The target is an endonuclease/exonuclease/phosphatase family protein from Paraclostridium bifermentans.

Target sequence: MKIITYNIHKGMDAHNKDTLNGLLSFFKKINADVICLQEVLESIHYKILNDLNIKGYFFKTVELKGDNYGIAIYFIECVKHIDGFYLSSKKEQRGFIHTQFFINNKLVNIINTHLGLNEEEKYRLRKFIVM

Starting minibinder: DDDDPSEALVLASVDDDDDDDDSSPPLVFRSSGSPGGPRILSIEEDGDRFRLEYYRVPEDDDGNPDFDNVELLASYTFSTAEELQAFLEERFRR

Modelled complex:
């Protein structure tokens, strides 16, 4: 099972088709089972789904003019559970995606979120994990 | 208030359905904000080993990510998820 993670830093890919096509070609080449992205524009999310012909889940955290923004995960395997949750953010609203896979009779949990969370965000994430 | 990097954090864990005492800690990894742009982390489990690789995404002349020239910086192999997790926590803390 191969997992990659990458922070897109929003906006950069929305204005440059060549950069987005480069990203998509890299995803095809690396052949990962799970791709975790952060700071994704919703429009880019749908292009990824369509161009890779892959399953995915987008969790919107911020509304922007003309486009929404959040976090996303993409996967080949069947998902047992997938949900998005808000964190207790002070400035820009952040969140996380929790995904569960069954692989070889094992339950695999993946949490996709940002680094640099504030203390309230960390508290909420820890509370979720302990549940 | 040092540079609060908006880097990726992914926690992964493997839970056994049968018994209560074989809890693996969540795997935590992130892309680092190093010179030359953000990094891609790849974690691969292939039966009884874990491989961690990280790559640099260079920028073109306009400052855009150049995914055609992604560069492998390092590759590590670990025997257990706990060793991988300890390495990530030491190396990519902060």
């Amino acid at each position: 099972m191969k997992i990659i993670t990458y922070n897109i830093h929003k906006g950069m890919d929305a204005h440059n088709k060549d950069t987005l096509n480069g990203l998509l070609s890299f995803f095809k080449k690396i052949n990962a089972d799970v791709i975790c992205l952060q700071e994704v524009l919703e429009s880019i999310h749908y292009k990824i789904l369509n161009d890779l012909n892959i399953k995915g889940y987008f969790f919107k955290t911020v509304e922007l003019k003309g486009d929404n923004y959040g976090i996303a995960i993409y996967f080949i395997e069947c998902v047992k559970h997938i949900d998005g949750f808000y964190l207790s953010s002070k400035k820009e609203q952040r969140g996380f995606i929790h995904t569960q896979f069954f692989i070889n009779n094992k339950l695999v949990n993946i949490i996709n979120t940002h680094l640099g969370l504030n203390e309230e965000e960390k508290y909420r994430l820890r509370k979720f994990i302990v549940m | 208030d040092d540079d609060d990097p908006s880097e990726a954090l992914v926690l992964a864990s493997v839970d056994d359905d049968d018994d209560d005492d074989d809890s693996s800690p969540p795997l935590v990894f992130r892309s680092s904000g190093s010179p030359g742009g953000p990094r891609i982390l790849s974690i691969e489990e292939d039966g009884d080993r874990f491989r961690l690789e990280y790559y640099r995404v260079p920028e073109d002349d306009d400052g855009n990510p150049d995914f055609d020239n992604v560069e492998l910086l390092a590759s590590y192999t670990f025997s257990t998820a706990e060793e991988l997790q300890a390495f990530l926590e030491e190396r990519f803390r902060r």

Every structure and binding outcome here is a computational prediction, not an experimental measurement.

## Mutant 1

The starting design is the first template, the best design so far. Its loop residue P26 has no steady target contact. What does P26V do?

Prediction: The substitution is predicted to be tolerated. V26 reaches target I129 without evident benefit, so the template stays.

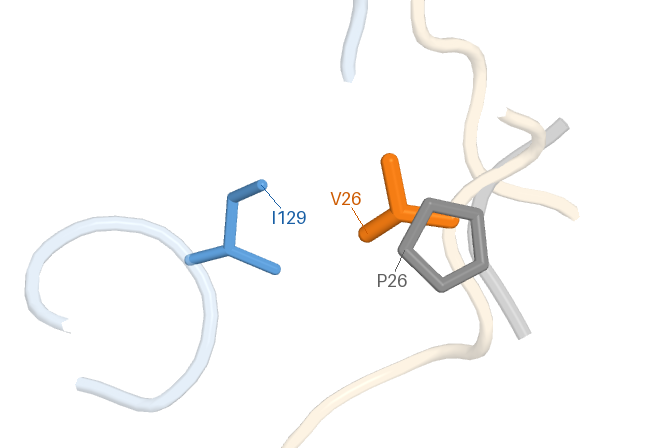
P26V near target I129, with the old side chain gray, the new one orange and the target blue. Each close-up shows one of several predicted models, with close polar atoms joined by dashes; the description keeps to bonds found in a majority of the models.

## Mutant 2

Binder S6 hydrogen-bonds to target N7 and E39, I40 touches target Y6 and F26, and P65 touches target T19. How does S6N/I40L/P65L fare?

Prediction: It underperforms in silico. No reliable pose emerges, and no single substitution can be blamed.

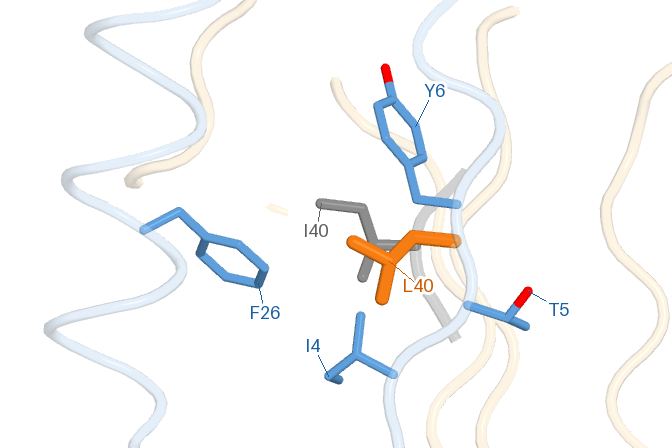
I40L with target I4, T5, Y6 and F26.

## Mutant 3

L9, on the binder's first strand, pairs backbones with target T113 and rests against T113 and L115. What follows from L9E?

Prediction: Glutamate is predicted to impair binding. The binder's placement becomes uncertain, perhaps because a charge suits this partly nonpolar site poorly.

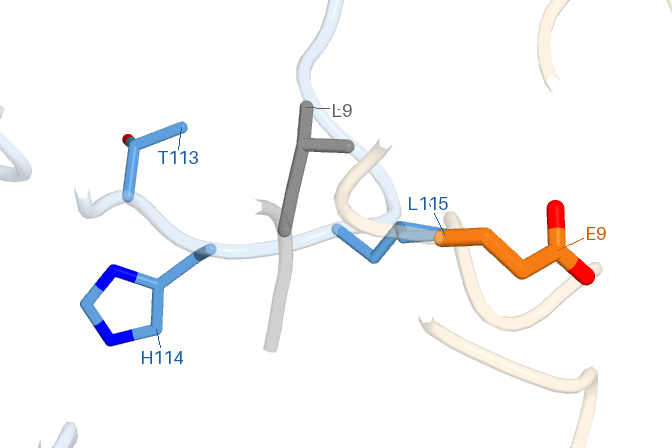
L9E overlaid on the earlier pose, with target T113, H114 and L115.

## Mutant 4

T77, on the binder's fifth strand, makes no lasting target contact. Does T77R matter?

Prediction: The change is neutral in silico and is not kept. Arginine also stays off the interface.

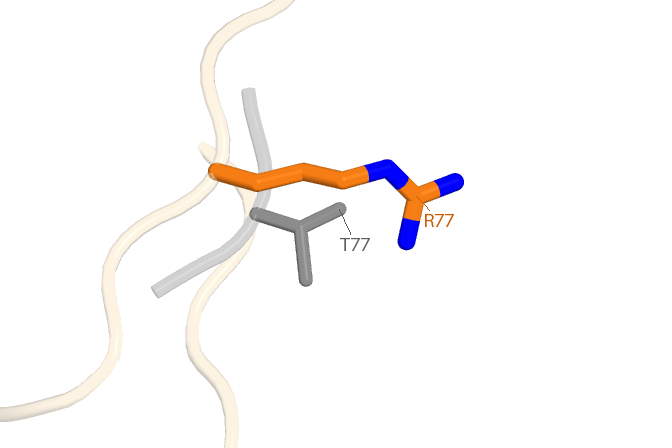
T77R, with no target residue close enough to draw.

## Mutant 5

Binder loop residue P65 lies against target T19. What does P65V do alone?

Prediction: It is predicted to be damaging. The complex has no dependable pose; valine's branching near the backbone may suit this loop poorly.

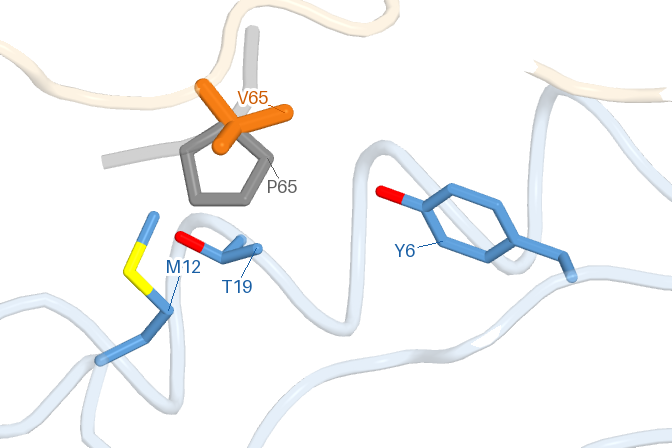
P65V with target Y6, M12 and T19.

## Mutant 6

Binder D15 pairs backbones with target L107, loop residue D17 lacks a steady partner, and P65 meets target T19. What about D15R/D17L/P65Y?

Prediction: The trio is predicted to improve binding and becomes the template. R15 keeps the pairing, L17 nestles among target F102, N105, K106 and L107 and bonds to the N105 backbone, and Y65 spans target D13 and T19. Added packing probably helps, though the contributions cannot be separated.

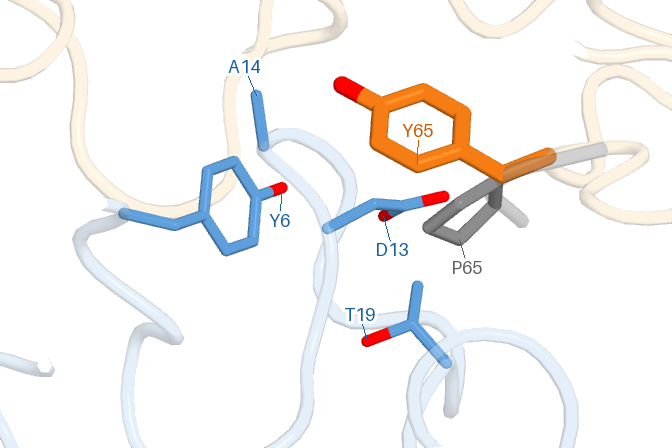
P65Y with target Y6, D13, A14 and T19, the old binder overlaid on the new pose.

## Mutant 7

Binder loop residue E7 forms backbone hydrogen bonds with target L115 and G116. How does E7N compare?

Prediction: It underperforms the template in silico. The bond to L115 survives but that to G116 goes, suggesting a less secure loop.

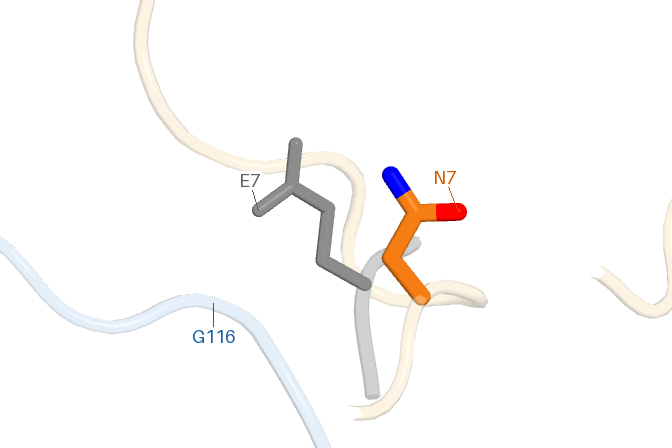
E7N beside target G116.

## Mutant 8

On the binder's first strand, S13 has backbone pairing and a further hydrogen bond with target N109, while D16 grazes target N105 and K106. What does S13N/D16Q bring?

Prediction: The pair is predicted to be severely damaging. N13 still pairs with N109, but packing replaces the further bond, and Q16 only brushes K106. Binder L9 also slips from target L117 and K122 toward L115. Either substitution could be responsible.

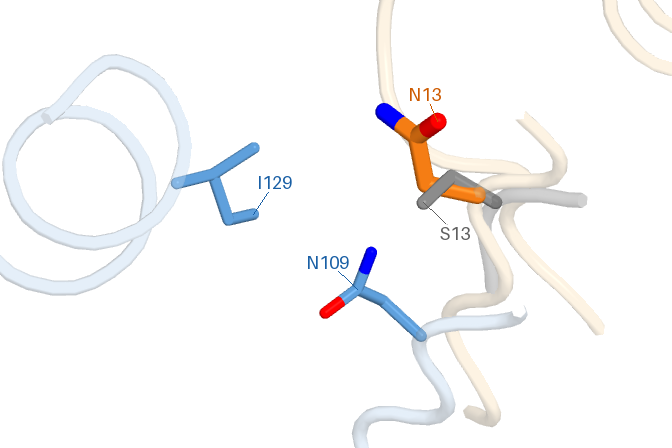
S13N with target N109 and I129.

## Mutant 9

Binder L9 contacts target L117 and K122, its strand neighbor L11 contacts target I111 and L125, and P26 now meets target R126, I129 and V130. How does L9Q/L11Y/P26R do?

Prediction: It is predicted to impair binding. Backbone pairing holds and Y11 adds I129, but Q9 shifts to target L115 and R26 leaves the helix. Lost nonpolar packing is a plausible cause.

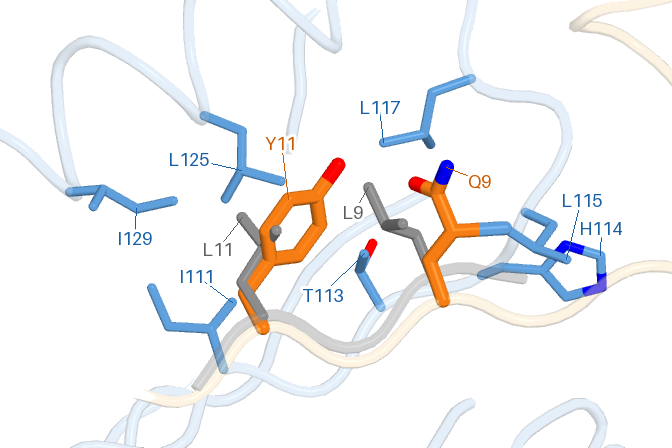
L11Y and L9Q with target I111, T113, L115, L117, L125 and I129.

## Mutant 10

Binder L9 pairs with target T113, and V14, farther along the strand, touches target K106 and V108. What happens with L9D/V14I?

Prediction: The pair is predicted to be tolerated, but is not adopted. The pose shifts: D9 disengages, I14 meets target I111, and binder L27 takes over pairing with target N109 and I111. This rearrangement may offset the loss of leucine.

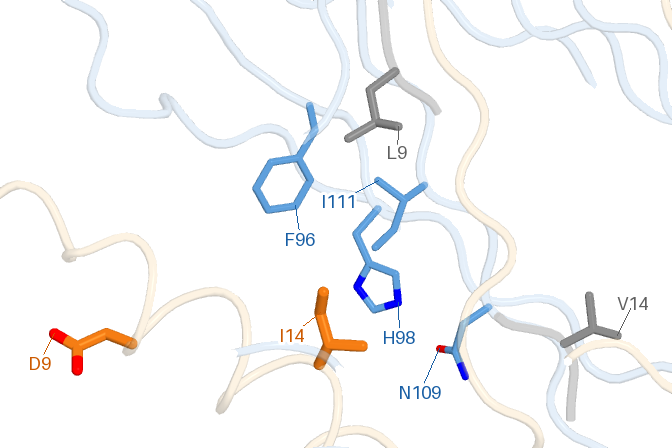
V14I and L9D with target F96, H98, N109 and I111, the old binder overlaid on the new pose.

## Mutant 11

Binder F29 skims target I3, loop residue G37 hydrogen-bonds through its backbone to target Y6, and third-strand I43 pairs with target I3. What comes of F29V/G37I/I43P?

Prediction: This mutant underperforms badly in silico and finds no credible pose. Proline lacks the amide hydrogen used in strand pairing, and isoleucine may strain a glycine turn, but neither effect is isolated.

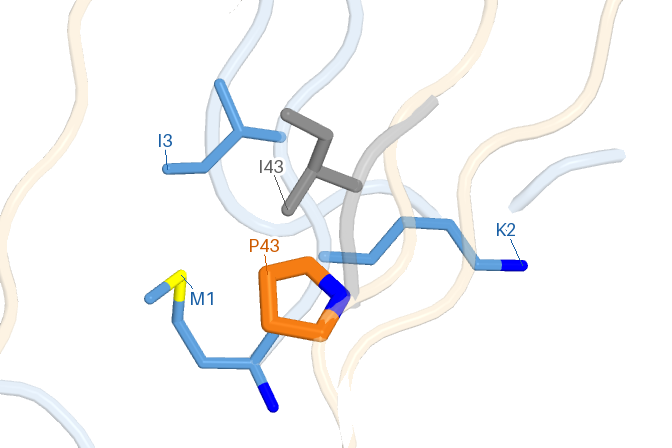
I43P overlaid on the earlier pose, with target M1, K2 and I3.

## Mutant 12

Binder V14 still sits against target K106 and V108. What does V14I do by itself?

Prediction: It is predicted to be advantageous and joins the template. I14 keeps both neighbors and reaches target M1, so its extra carbon probably fills spare room.

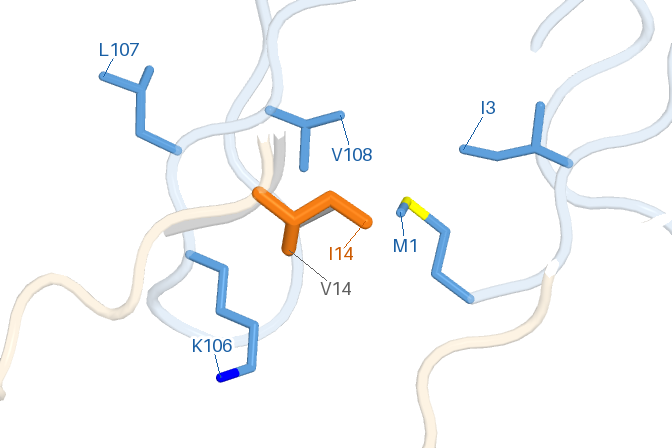
V14I with target M1, I3, K106, L107 and V108.

## Mutant 13

First-strand binder residue A12 only grazes target I3, N109, I110 and I129, while P26 leans on target R126, I129 and V130. How does A12V/P26V fare?

Prediction: It outperforms the template in silico and replaces it. V12 settles against I3, and V26 retains R126 and I129. The earlier neutrality of P26V points toward A12V, but that test used a different template.

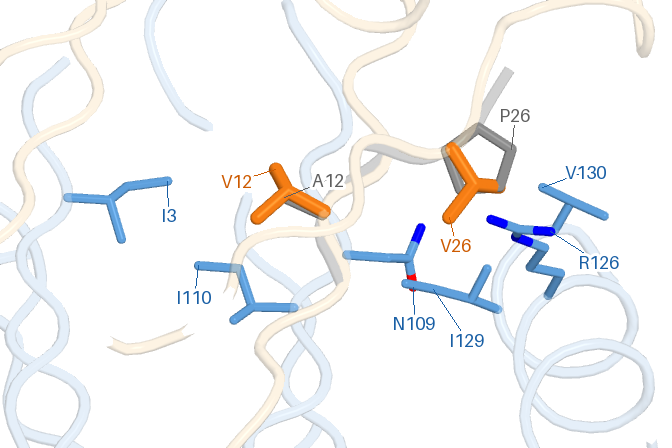
P26V and A12V with target I3, N109, I110, R126, I129 and V130.

## Mutant 14

Binder strand residue S42 lightly touches target I3 and I4, and loop residue N64 brushes target K17. What is the effect of S42E/N64G?

Prediction: It is predicted to be damaging. Both new residues remain marginal, while binder I14 loses target M1 and binder P35 loses target N7 and H9. The cost may therefore be indirect.

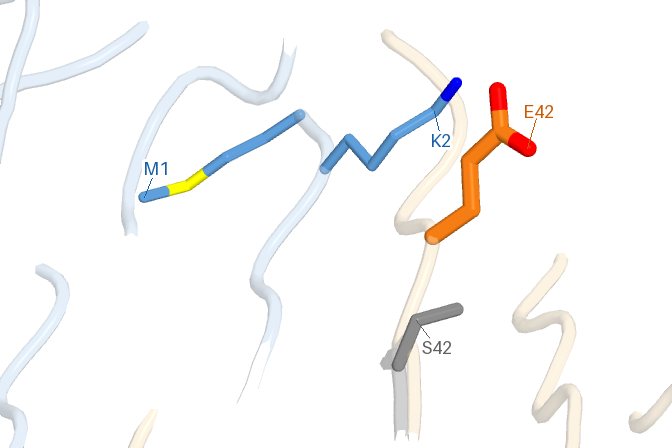
S42E with target M1 and K2, the old binder overlaid on the new pose.

## Mutant 15

Binder D16 now forms a salt bridge with target K106. What does D16Q do alone?

Prediction: It is predicted to impair binding sharply. Glutamine touches K106 but cannot complement its charge. Both mutants carrying D16Q fall far behind, suggesting that negative charge matters here.

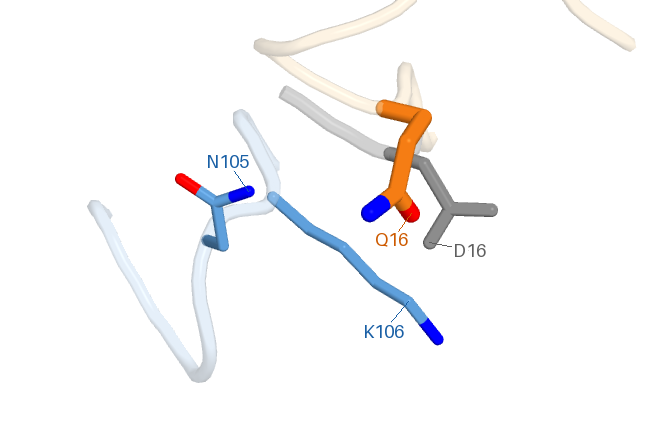
D16Q with target N105 and K106.

## Mutant 16

Binder loop residue S6 now only skims target H114 and L115. Does S6T make a difference?

Prediction: Computed binding is essentially unchanged, and serine stays. Threonine finds no steady partner, consistent with a peripheral position.

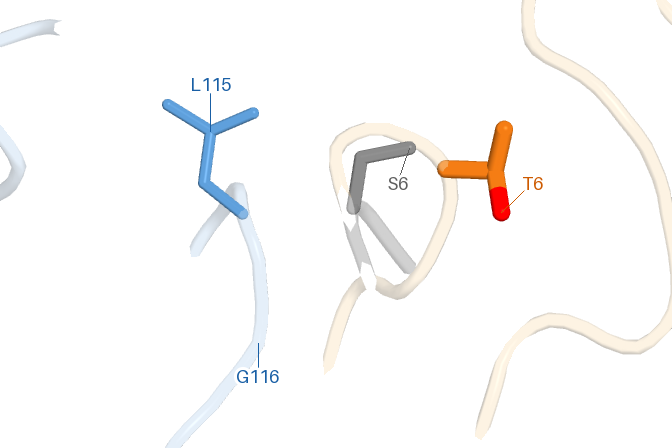
S6T near target L115 and G116.

## Mutant 17

The backbone of binder loop residue D62 hydrogen-bonds to target K17. What about D62S?

Prediction: Serine is predicted to be tolerated, though it is not carried forward. The bond persists, presumably because it needs no particular side chain.

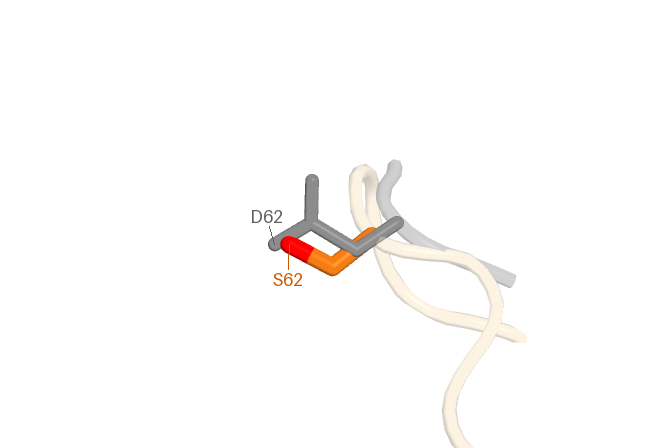
D62S, with no target residue close enough to draw.

## Mutant 18

Binder L17 lies among target F102 and N105 to L107, P35 contacts target N7, H9 and E39, and S42 grazes target I3 and I4. How does L17D/P35G/S42A compare?

Prediction: The combination underperforms in silico. D17 holds only N105, G35 makes glancing contacts, and A42 changes little. Reduced packing in either loop could explain this.

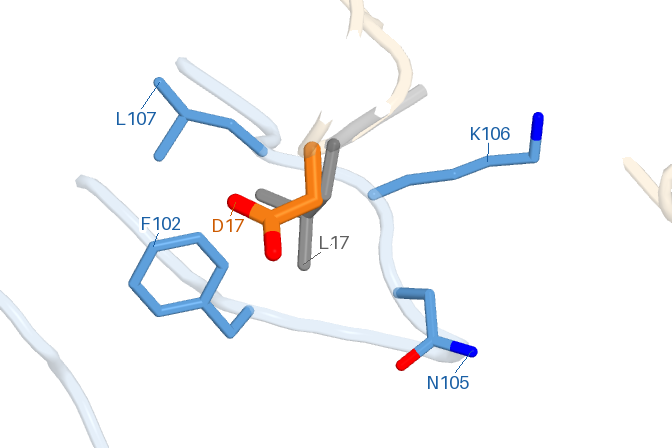
L17D with target F102, N105, K106 and L107.

## Mutant 19

Binder D4 and S6 brush the target loop around L115, while third-strand L41 pairs with and rests against target T5. What does D4E/S6E/L41F do?

Prediction: It is predicted to impair binding. Neither glutamate engages and F41 keeps the T5 contacts, but binder P35 loses target N7, H9 and E39, which may outweigh gains elsewhere.

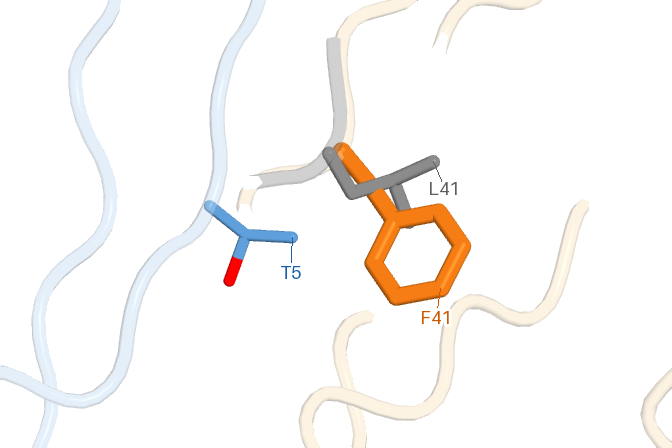
L41F beside target T5.

## What the predictions favor

The best design is mutant 13, carrying A12V/V14I/D15R/D17L/P26V/P65Y. It far outperforms the start in silico, with a confidently modelled interface.

Final sequence: DDDDPSEALVLVSIRDLDDDDDSSPVLVFRSSGSPGGPRILSIEEDGDRFRLEYYRVPEDDDGNYDFDNVELLASYTFSTAEELQAFLEERFRR

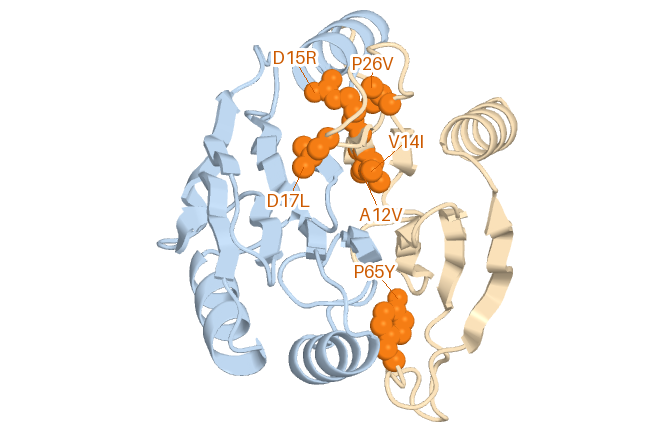
The final complex, with the target pale blue, the binder pale orange and substituted side chains as orange spheres.

The predictions favor a binder that pairs with the target's strands: binder positions 9, 11, 13 and 15 with target T113, I111, N109 and L107, and binder 41, 43 and 45 with target T5, I3 and M1.

Around this backbone they favor nonpolar side chains: leucines at binder 9 and 11 toward target K122 and L125, valine at 12 against target I3, and isoleucine at 14 reaching target M1. Binder I40, F67 and V70 cover target F26. Binder L17 beside target F102 and binder Y65 beside target T19 are supported only in combination, as is V12. Single substitutions support binder I14, E7 and especially an acidic D16 facing target K106.

They disfavor neutralizing binder D16 or placing valine at 65. Polar residues at 9 accompany either weaker predicted binding or a shifted pose. Less certainly, they argue against proline in a pairing strand and against stripping the packing from binder positions 17 and 35.